Interviewer: What is the target?

Designer: Subunit 5 of the actin-related protein 2/3 complex, which nucleates branched actin filaments.

Interviewer: And the site?

Designer: A mostly helical surface with several hydrophobic side chains. All structures and binding outcomes here are computed, not measured.

Interviewer: The target sequence is: YNSVCLQDRAESIVLKVLISFKANDIEKAVQSLDKNGVDLLMKYIYKGFENPSDNSSAVLLQWHEKALAAGGVGSIVRVLTARKTV

The starting binder, a three-helix miniprotein, is: QSEEERDEIIDEILEELEQSGLLERKLEIEEILMSMQDEGDRIAARKKEDGDDDDEEEEKLQKRYEKSFKEFLSVTSEISDFVEEKLEELLEQ

Computed backbone of the complex, before any changes:
């Protein structure tokens, strides 16, 4: 009954963590990630763009800018071509 | 093997996406949005210091930001549709 709700809760928790960062800390956090970590981050950023709120848009755009600088435009294509399995 | 095929497909989609101009348009809108965030910070700072409240200026900026953000999301959706369509074309070959 709750597996879809649990996945949505996990995504919401991750997005809340991302939104809690101060702008000065975002670049350091992105620079600490390996390439798989940057791709995972970009996945959650794009999930945030599907359900934007007034308070999340500014921070998500800052995350997107830094993640793009680290992973390149290829990370966008990799996120968008990933198939959801399960 | 299969990983190498996936990388080649992704590289081709990226090349076509860059040629379409959609990615450049998205990044241009993002830069505009970041500039509006800076303007909003300046307005908030003046309001705090002077106690001067220019509600019309804040409302106009908020309306412009919301419009541009909707455009950003629309272009992001166009990119997603473009990538999905190209992926299907490449897999059907």
């Amino acid at each position: 009954y709750n597996s879809v709700c649990l996945q949505d809760r996990a995504e919401s928790i991750v997005l809340k963590v991302l939104i809690s960062f101060k702008a000065n800390d975002i670049e350091k956090a992105v620079q600490s990630l390996d390439k798989n970590g940057v791709d995972l981050l970009m996945k959650y950023i794009y999930k945030g763009f599907e359900n934007p709120s007034d308070n999340s848009s500014a921070v998500l755009l800052q995350w997107h800018e830094k993640a793009l600088a680290a992973g390149g435009v290829g990370s966008i294509v990799r996120v968008l071509t990933a198939r959801k399995t399960v | 093997q299969s990983e190498e095929e996936r990388d080649e497909i992704i590289d081709e989609i990226l090349e076509e996406l860059e040629q379409s101009g959609l990615l450049e348009r998205k990044l241009e809108i993002e830069e505009i949005l970041m500039s509006m965030q800076d303007e909003g910070d300046r307005i908030a700072a003046r309001k705090k210091e002077d106690g001067d409240d220019d509600d019309e200026e804040e409302e106009k900026l908020q309306k412009r930001y919301e419009k541009s953000f909707k455009e950003f999301l629309s272009v992001t959706s166009e990119i997603s549709d473009f990538v999905e369509e190209k992926l299907e074309e490449l897999l059907e070959q």

Take the binder's glutamate 30 to alanine, leucine 73 to threonine and valine 83 to phenylalanine. Is that predicted to bind better?

Designer: No, far worse, with no reliable pose. Originally, the binder's Glu30 hydrogen-bonds to the target's His64, while Leu73 and Val83 rest against the target's Phe49 and Leu80. Lost contacts or crowding could each be responsible.

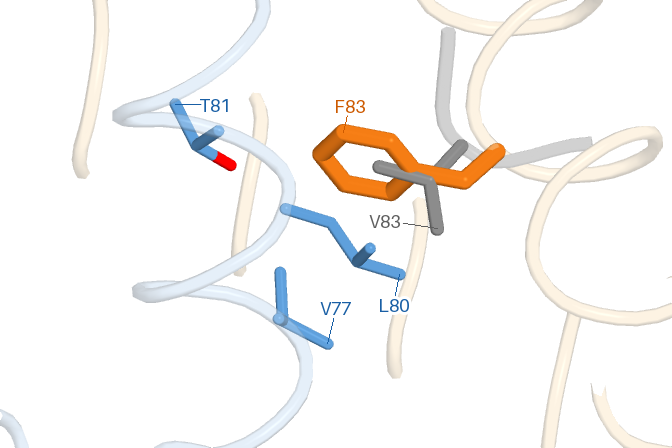
Valine 83 to phenylalanine near target Val77, Leu80 and Thr81, with the old side chain gray, the new orange and the target blue. Dashes in these pictures mark polar contacts in a single prediction; the text goes by what most predictions agree on, which may be fewer bonds.

Interviewer: True or false: with methionine 34 to glutamine and phenylalanine 69 to valine, predicted binding stays about the same.

Designer: False; it is far weaker, and the binder's placement becomes uncertain. Its Met34 meets the target's Gln62, and its Phe69 spans the target's Pro52, Ser57 and Leu61. Valine probably cannot cover that patch, though glutamine may also contribute.

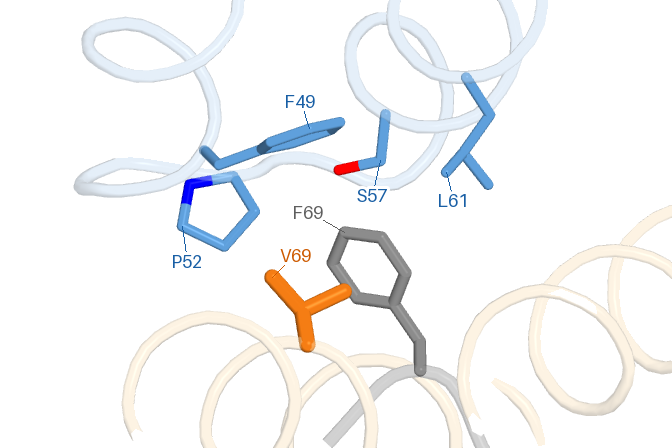
Phenylalanine 69 to valine near target Phe49, Pro52, Ser57 and Leu61.

Interviewer: What's the verdict on isoleucine 10 to leucine, leucine 73 to arginine and isoleucine 79 to tyrosine?

Designer: Unfavorable: far weaker predicted binding, without a dependable pose. The binder's Ile10 lies against the target's Val77 and Arg78, and its Ile79 grazes the target's Leu80. Arginine puts charge where leucine covered the target's Phe49, a plausible but unisolated cause.

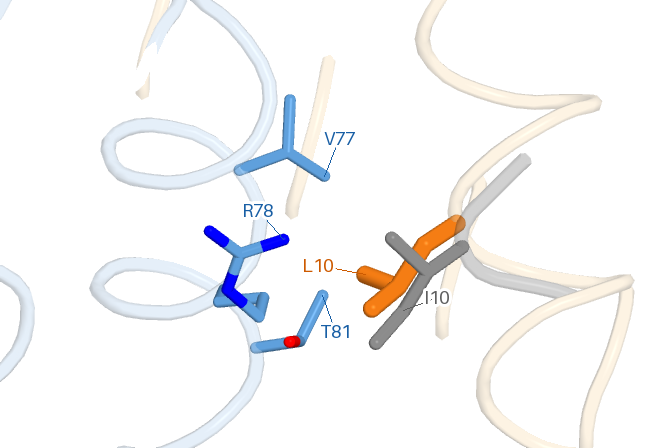
Isoleucine 10 to leucine near target Val77, Arg78 and Thr81.

Interviewer: What are leucine 27 to isoleucine and phenylalanine 72 to tyrosine likely to do?

Designer: Likely diminish binding greatly; no convincing complex emerges. The binder's Leu27 contacts the target's Leu68, and its Phe72 the target's Phe49 and Leu61. Such a snug fit may not tolerate altered branching or a buried hydroxyl.

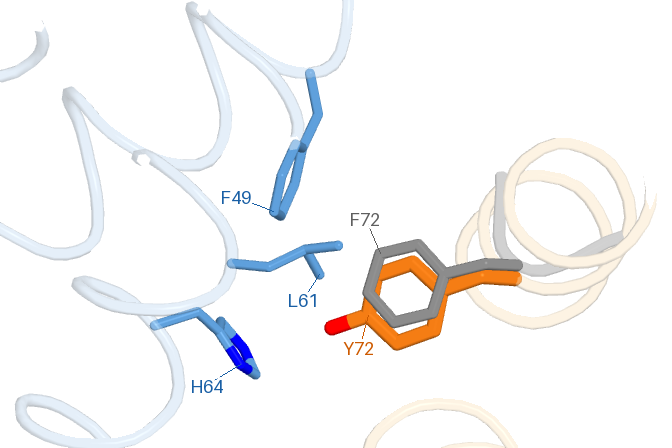
Phenylalanine 72 to tyrosine near target Phe49, Leu61 and His64.

Interviewer: What do you expect from lysine 26 to asparagine and glutamine 37 to isoleucine?

Designer: Improved predicted binding, making this design the current lead. Asn26 gives up lysine's hydrogen bonds to the target's Tyr46 and His64. Ile37 keeps the contact with the target's Ala58, whose backbone gains a hydrogen bond from the binder's Tyr65. A nonpolar neighbor may suit alanine better, but the replacements share the credit.

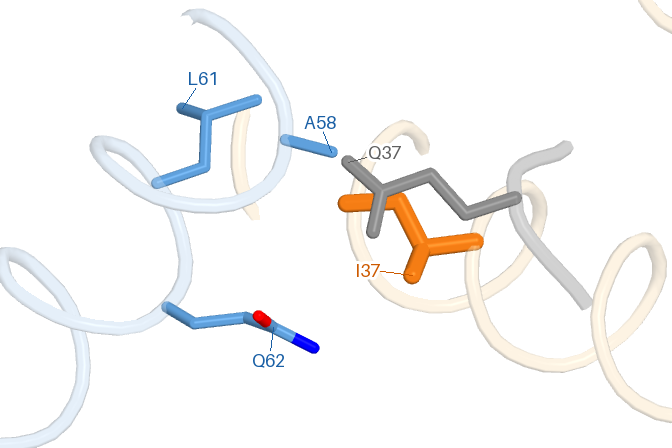
Glutamine 37 to isoleucine near target Ala58, Leu61 and Gln62.

Interviewer: True or false: leucine 14 to serine with leucine 23 to valine is predicted to bind less tightly than the current lead.

Designer: True. The binder's Leu14 covers the target's Val73 and Val77, which serine only brushes, though Val23 still reaches that Val73. New contacts form elsewhere, but the Tyr65 bond to the target's Ala58 goes. Smaller side chains probably leave the valines underpacked.

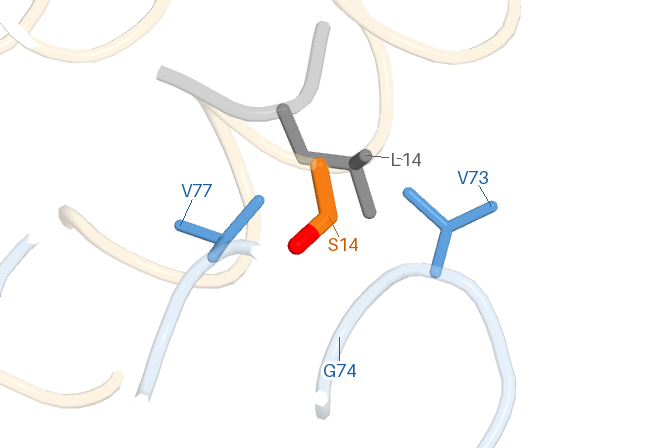
Leucine 14 to serine near target Val73, Gly74 and Val77.

Interviewer: Are aspartate 7 to glutamate, glutamate 66 to lysine and isoleucine 79 to methionine predicted to give a better binder?

Designer: Yes, and all three carry forward. Flexible Met79 settles against the target's Leu80, which isoleucine only skimmed, and the binder's Val83 picks up the target's Thr81. Positions 7 and 66 make no lasting contact, although lysine might ease repulsion from the target's Asp54.

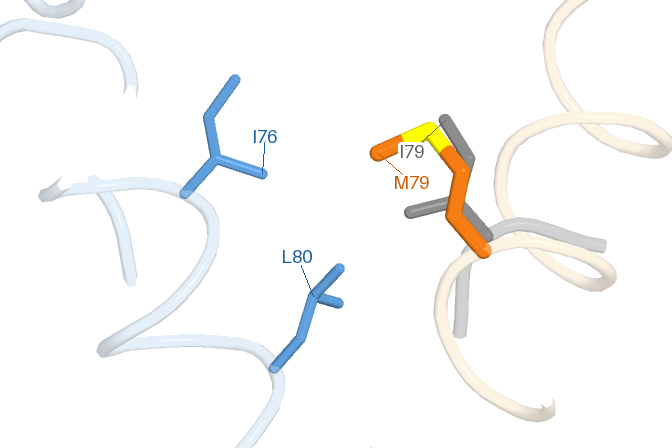
Isoleucine 79 to methionine near target Ile76 and Leu80.

Interviewer: True or false: isoleucine 13 to valine with glutamate 18 to aspartate leaves predicted binding about equal.

Designer: False; it is worse. The binder's Val13 still meets the target's Val77, but Asp18 loses a faint touch on the target's Val73. A new salt bridge from the binder's Lys66 to the target's Asp54 doesn't compensate. Both replacements are shorter and less helix-friendly, which may matter.

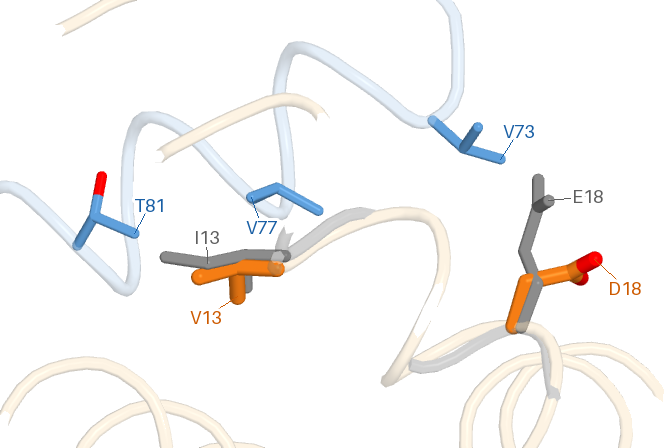
Isoleucine 13 to valine and glutamate 18 to aspartate near target Val73, Val77 and Thr81.

Interviewer: What's the verdict on leucine 14 to arginine and glutamate 18 to asparagine?

Designer: Unfavorable: much weaker predicted binding. Arg14 still lies against the target's Val73 and Val77, Asn18 has no stable contact, and the same salt bridge appears. I suspect those valines are poor neighbors for a charged group.

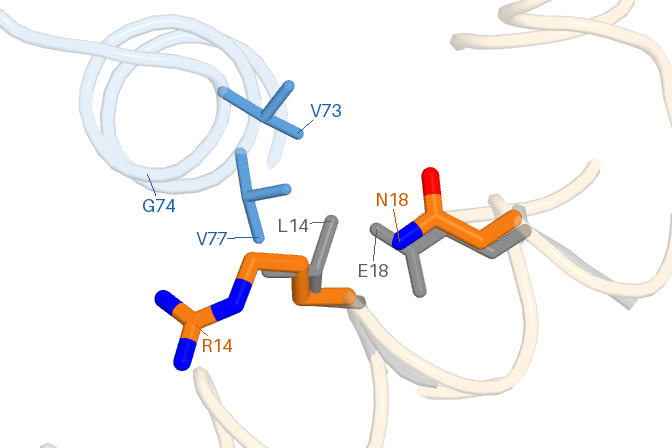
Leucine 14 to arginine and glutamate 18 to asparagine near target Val73, Gly74 and Val77.

Interviewer: What are methionine 34 to leucine and glutamate 84 to arginine likely to do?

Designer: Likely enhance binding, so this becomes the current lead. Leu34 retains methionine's contacts with the target's Leu61, Gln62 and Glu65, and the binder's Leu27 regains the target's Leu68. Position 84 stays off the interface. Less flexible leucine may fit more firmly, but the contacts don't settle the cause.

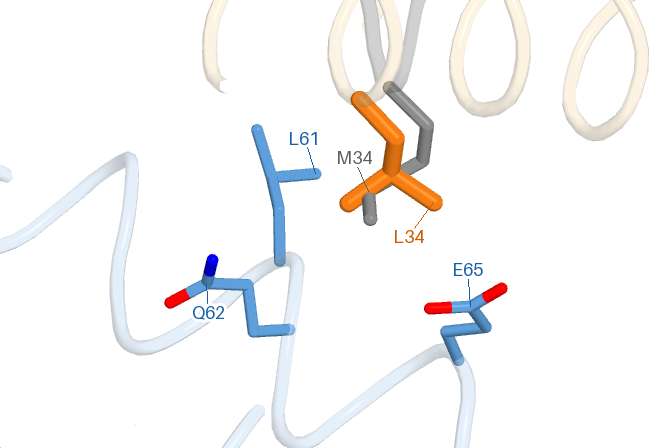
Methionine 34 to leucine near target Leu61, Gln62 and Glu65.

Interviewer: What do you expect from glutamine 1 to serine, glutamate 18 to isoleucine and serine 80 to lysine?

Designer: Essentially unchanged predicted binding, so none is kept. Serine 80 hardly reached the target's Leu80; lysine leans on it and forms a salt bridge with the target's Glu50. However, the binder's Ile10 loses the target's Thr81. Ser1 and Ile18 hold no contacts.

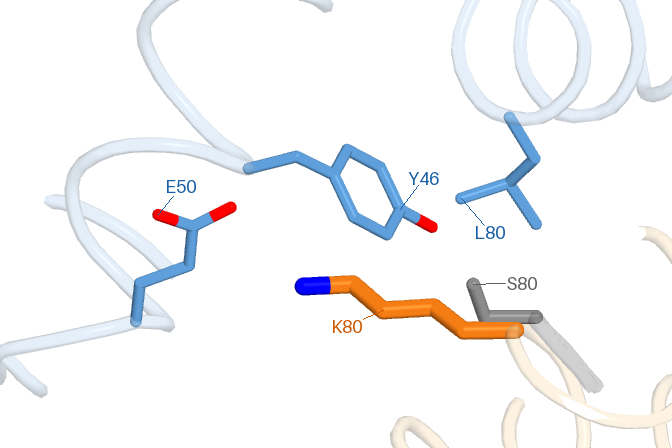
Serine 80 to lysine near target Tyr46, Glu50 and Leu80.

Interviewer: True or false: methionine 79 to isoleucine, serine 80 to leucine and leucine 91 to phenylalanine together weaken predicted binding.

Designer: True, by a wide margin. The binder's new Leu80 reaches the target's Leu80, but Ile79 largely withdraws from it, and the contact with the target's Thr81 from Ile10 goes again. Phe91 stays clear. This fits a preference for methionine at 79 without proving it.

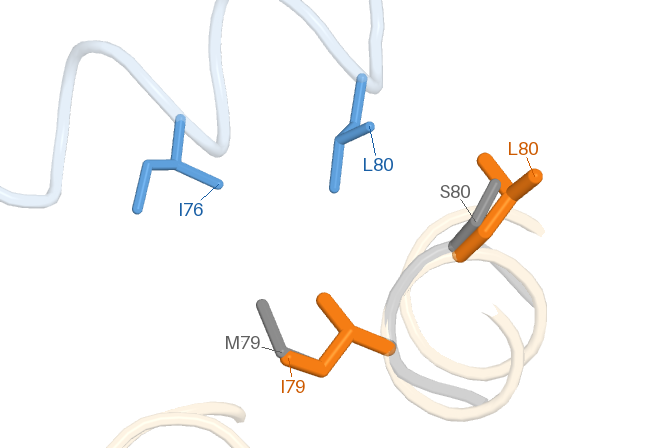
Methionine 79 to isoleucine and serine 80 to leucine near target Ile76 and Leu80.

Interviewer: Is leucine 27 to aspartate with glutamate 30 to serine predicted to bind better?

Designer: No, far worse, with no trustworthy pose. Aspartate brings charge to the binder position facing the target's Leu68. Serine is probably too short to reproduce glutamate's hydrogen bond to the target's His64 or its packing against Leu61.

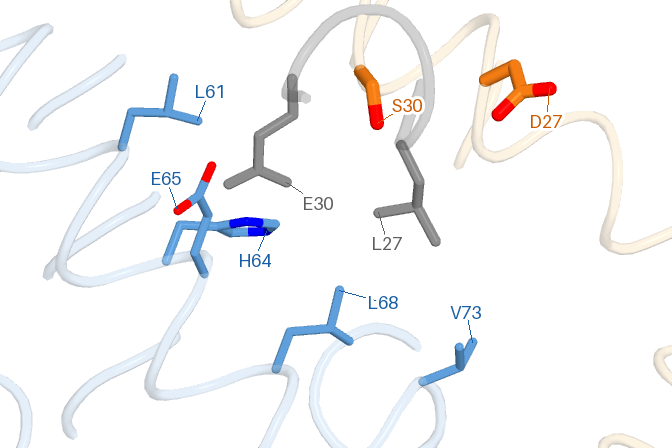
Glutamate 30 to serine and leucine 27 to aspartate near target Leu61, His64, Glu65, Leu68 and Val73.

Interviewer: True or false: lysine 63 to arginine with serine 80 to lysine is predicted to roughly match the current lead.

Designer: True, and the lead stays. The binder's Arg63 makes no regular contact. Lys80 again gains the target's Glu50 and Leu80, while Ile10 loses the target's Thr81. The changes may cancel, or water may blunt the salt bridge's benefit.

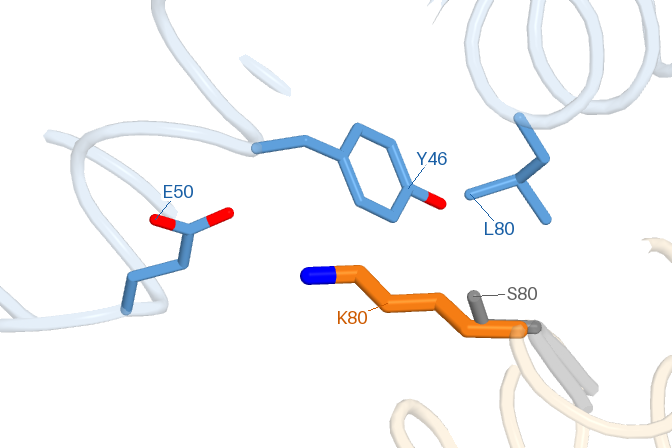
Serine 80 to lysine near target Tyr46, Glu50 and Leu80.

Interviewer: What's the verdict on glutamate 18 to alanine, methionine 79 to tyrosine and leucine 91 to arginine?

Designer: Unfavorable: weaker predicted binding. Tyr79 keeps the target's Leu80 and adds a hydrogen bond to its Tyr46, while Ala18 and Arg91 sit clear. Despite gains elsewhere, the binder's Ile10, Ile37 and Phe69 lose the target's Thr81, Leu61 and Phe49, respectively. Perhaps the ring shifts the binder.

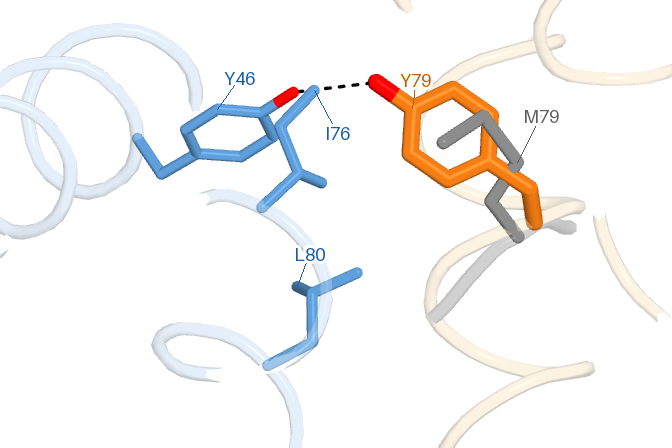
Methionine 79 to tyrosine near target Tyr46, Ile76 and Leu80.

Interviewer: What are leucine 14 to histidine and leucine 23 to isoleucine likely to do?

Designer: Likely diminish binding. His14 still meets the target's Val73 and Val77, and Ile23 that same Val73, so contacts don't explain the drop. Every design giving up Leu14 fares worse, hinting that its nonpolar character matters, though it never changes alone.

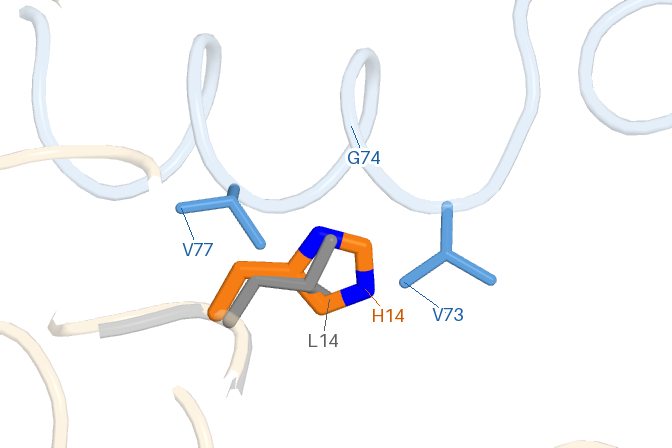
Leucine 14 to histidine near target Val73, Gly74 and Val77.

Interviewer: What do you expect from leucine 23 to glutamine and glutamate 30 to glycine?

Designer: Greatly diminished predicted binding, with the pose unresolved. Glutamine puts a polar group beside the target's Val73. Glycine removes the side chain that bonds to the target's His64 and may loosen the binder's second helix.

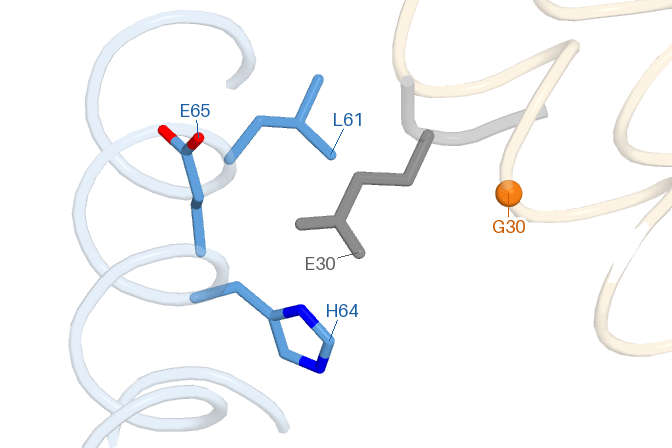
Glutamate 30 to glycine, laid onto the earlier design's pose, near target Leu61, His64 and Glu65.

Interviewer: Which design is best overall?

Designer: The current lead, predicted to bind far better than the start, with a confidently modelled interface. It carries Glu7, Asn26, Leu34, Ile37, Lys66, Met79 and Arg84.

Its sequence is: QSEEEREEIIDEILEELEQSGLLERNLEIEEILLSMIDEGDRIAARKKEDGDDDDEEEEKLQKRYKKSFKEFLSVTSEMSDFVREKLEELLEQ

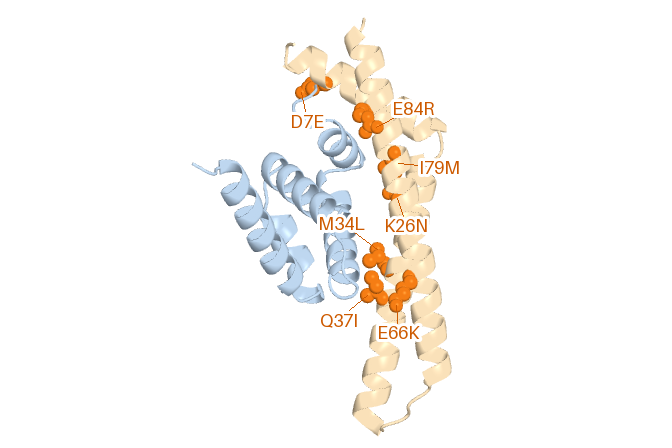
The final complex, target pale blue and binder pale orange, with side chains that differ from the start as orange spheres.

Interviewer: What does this target want from a binder?

Designer: The predictions favor broad, closely fitted hydrophobic coverage. The binder's Ile10, Ile13, Leu14 and Leu23 supply aliphatic packing around the target's Val73 and Val77, and its Leu27 covers the target's Leu68. Aromatic Phe69 and Phe72, with Leu33, Leu34, Ile37 and Leu73, surround the target's Phe49 and Leu61. Flexible Met79, with Val83 and Leu87, covers the target's Leu80 and Thr81.

They also favor keeping two polar anchors: the binder's Glu30 bonding to the target's His64, and its Tyr65 to the target's Ser57 and Ala58 backbone.

They argue against shortening Glu30, shrinking the hydrophobic side chains or putting polar groups in their place, and even similar-looking replacements can be costly. Extra salt bridges bring no evident predicted gain. Since replacements always come in groups, each single-position preference remains an inference.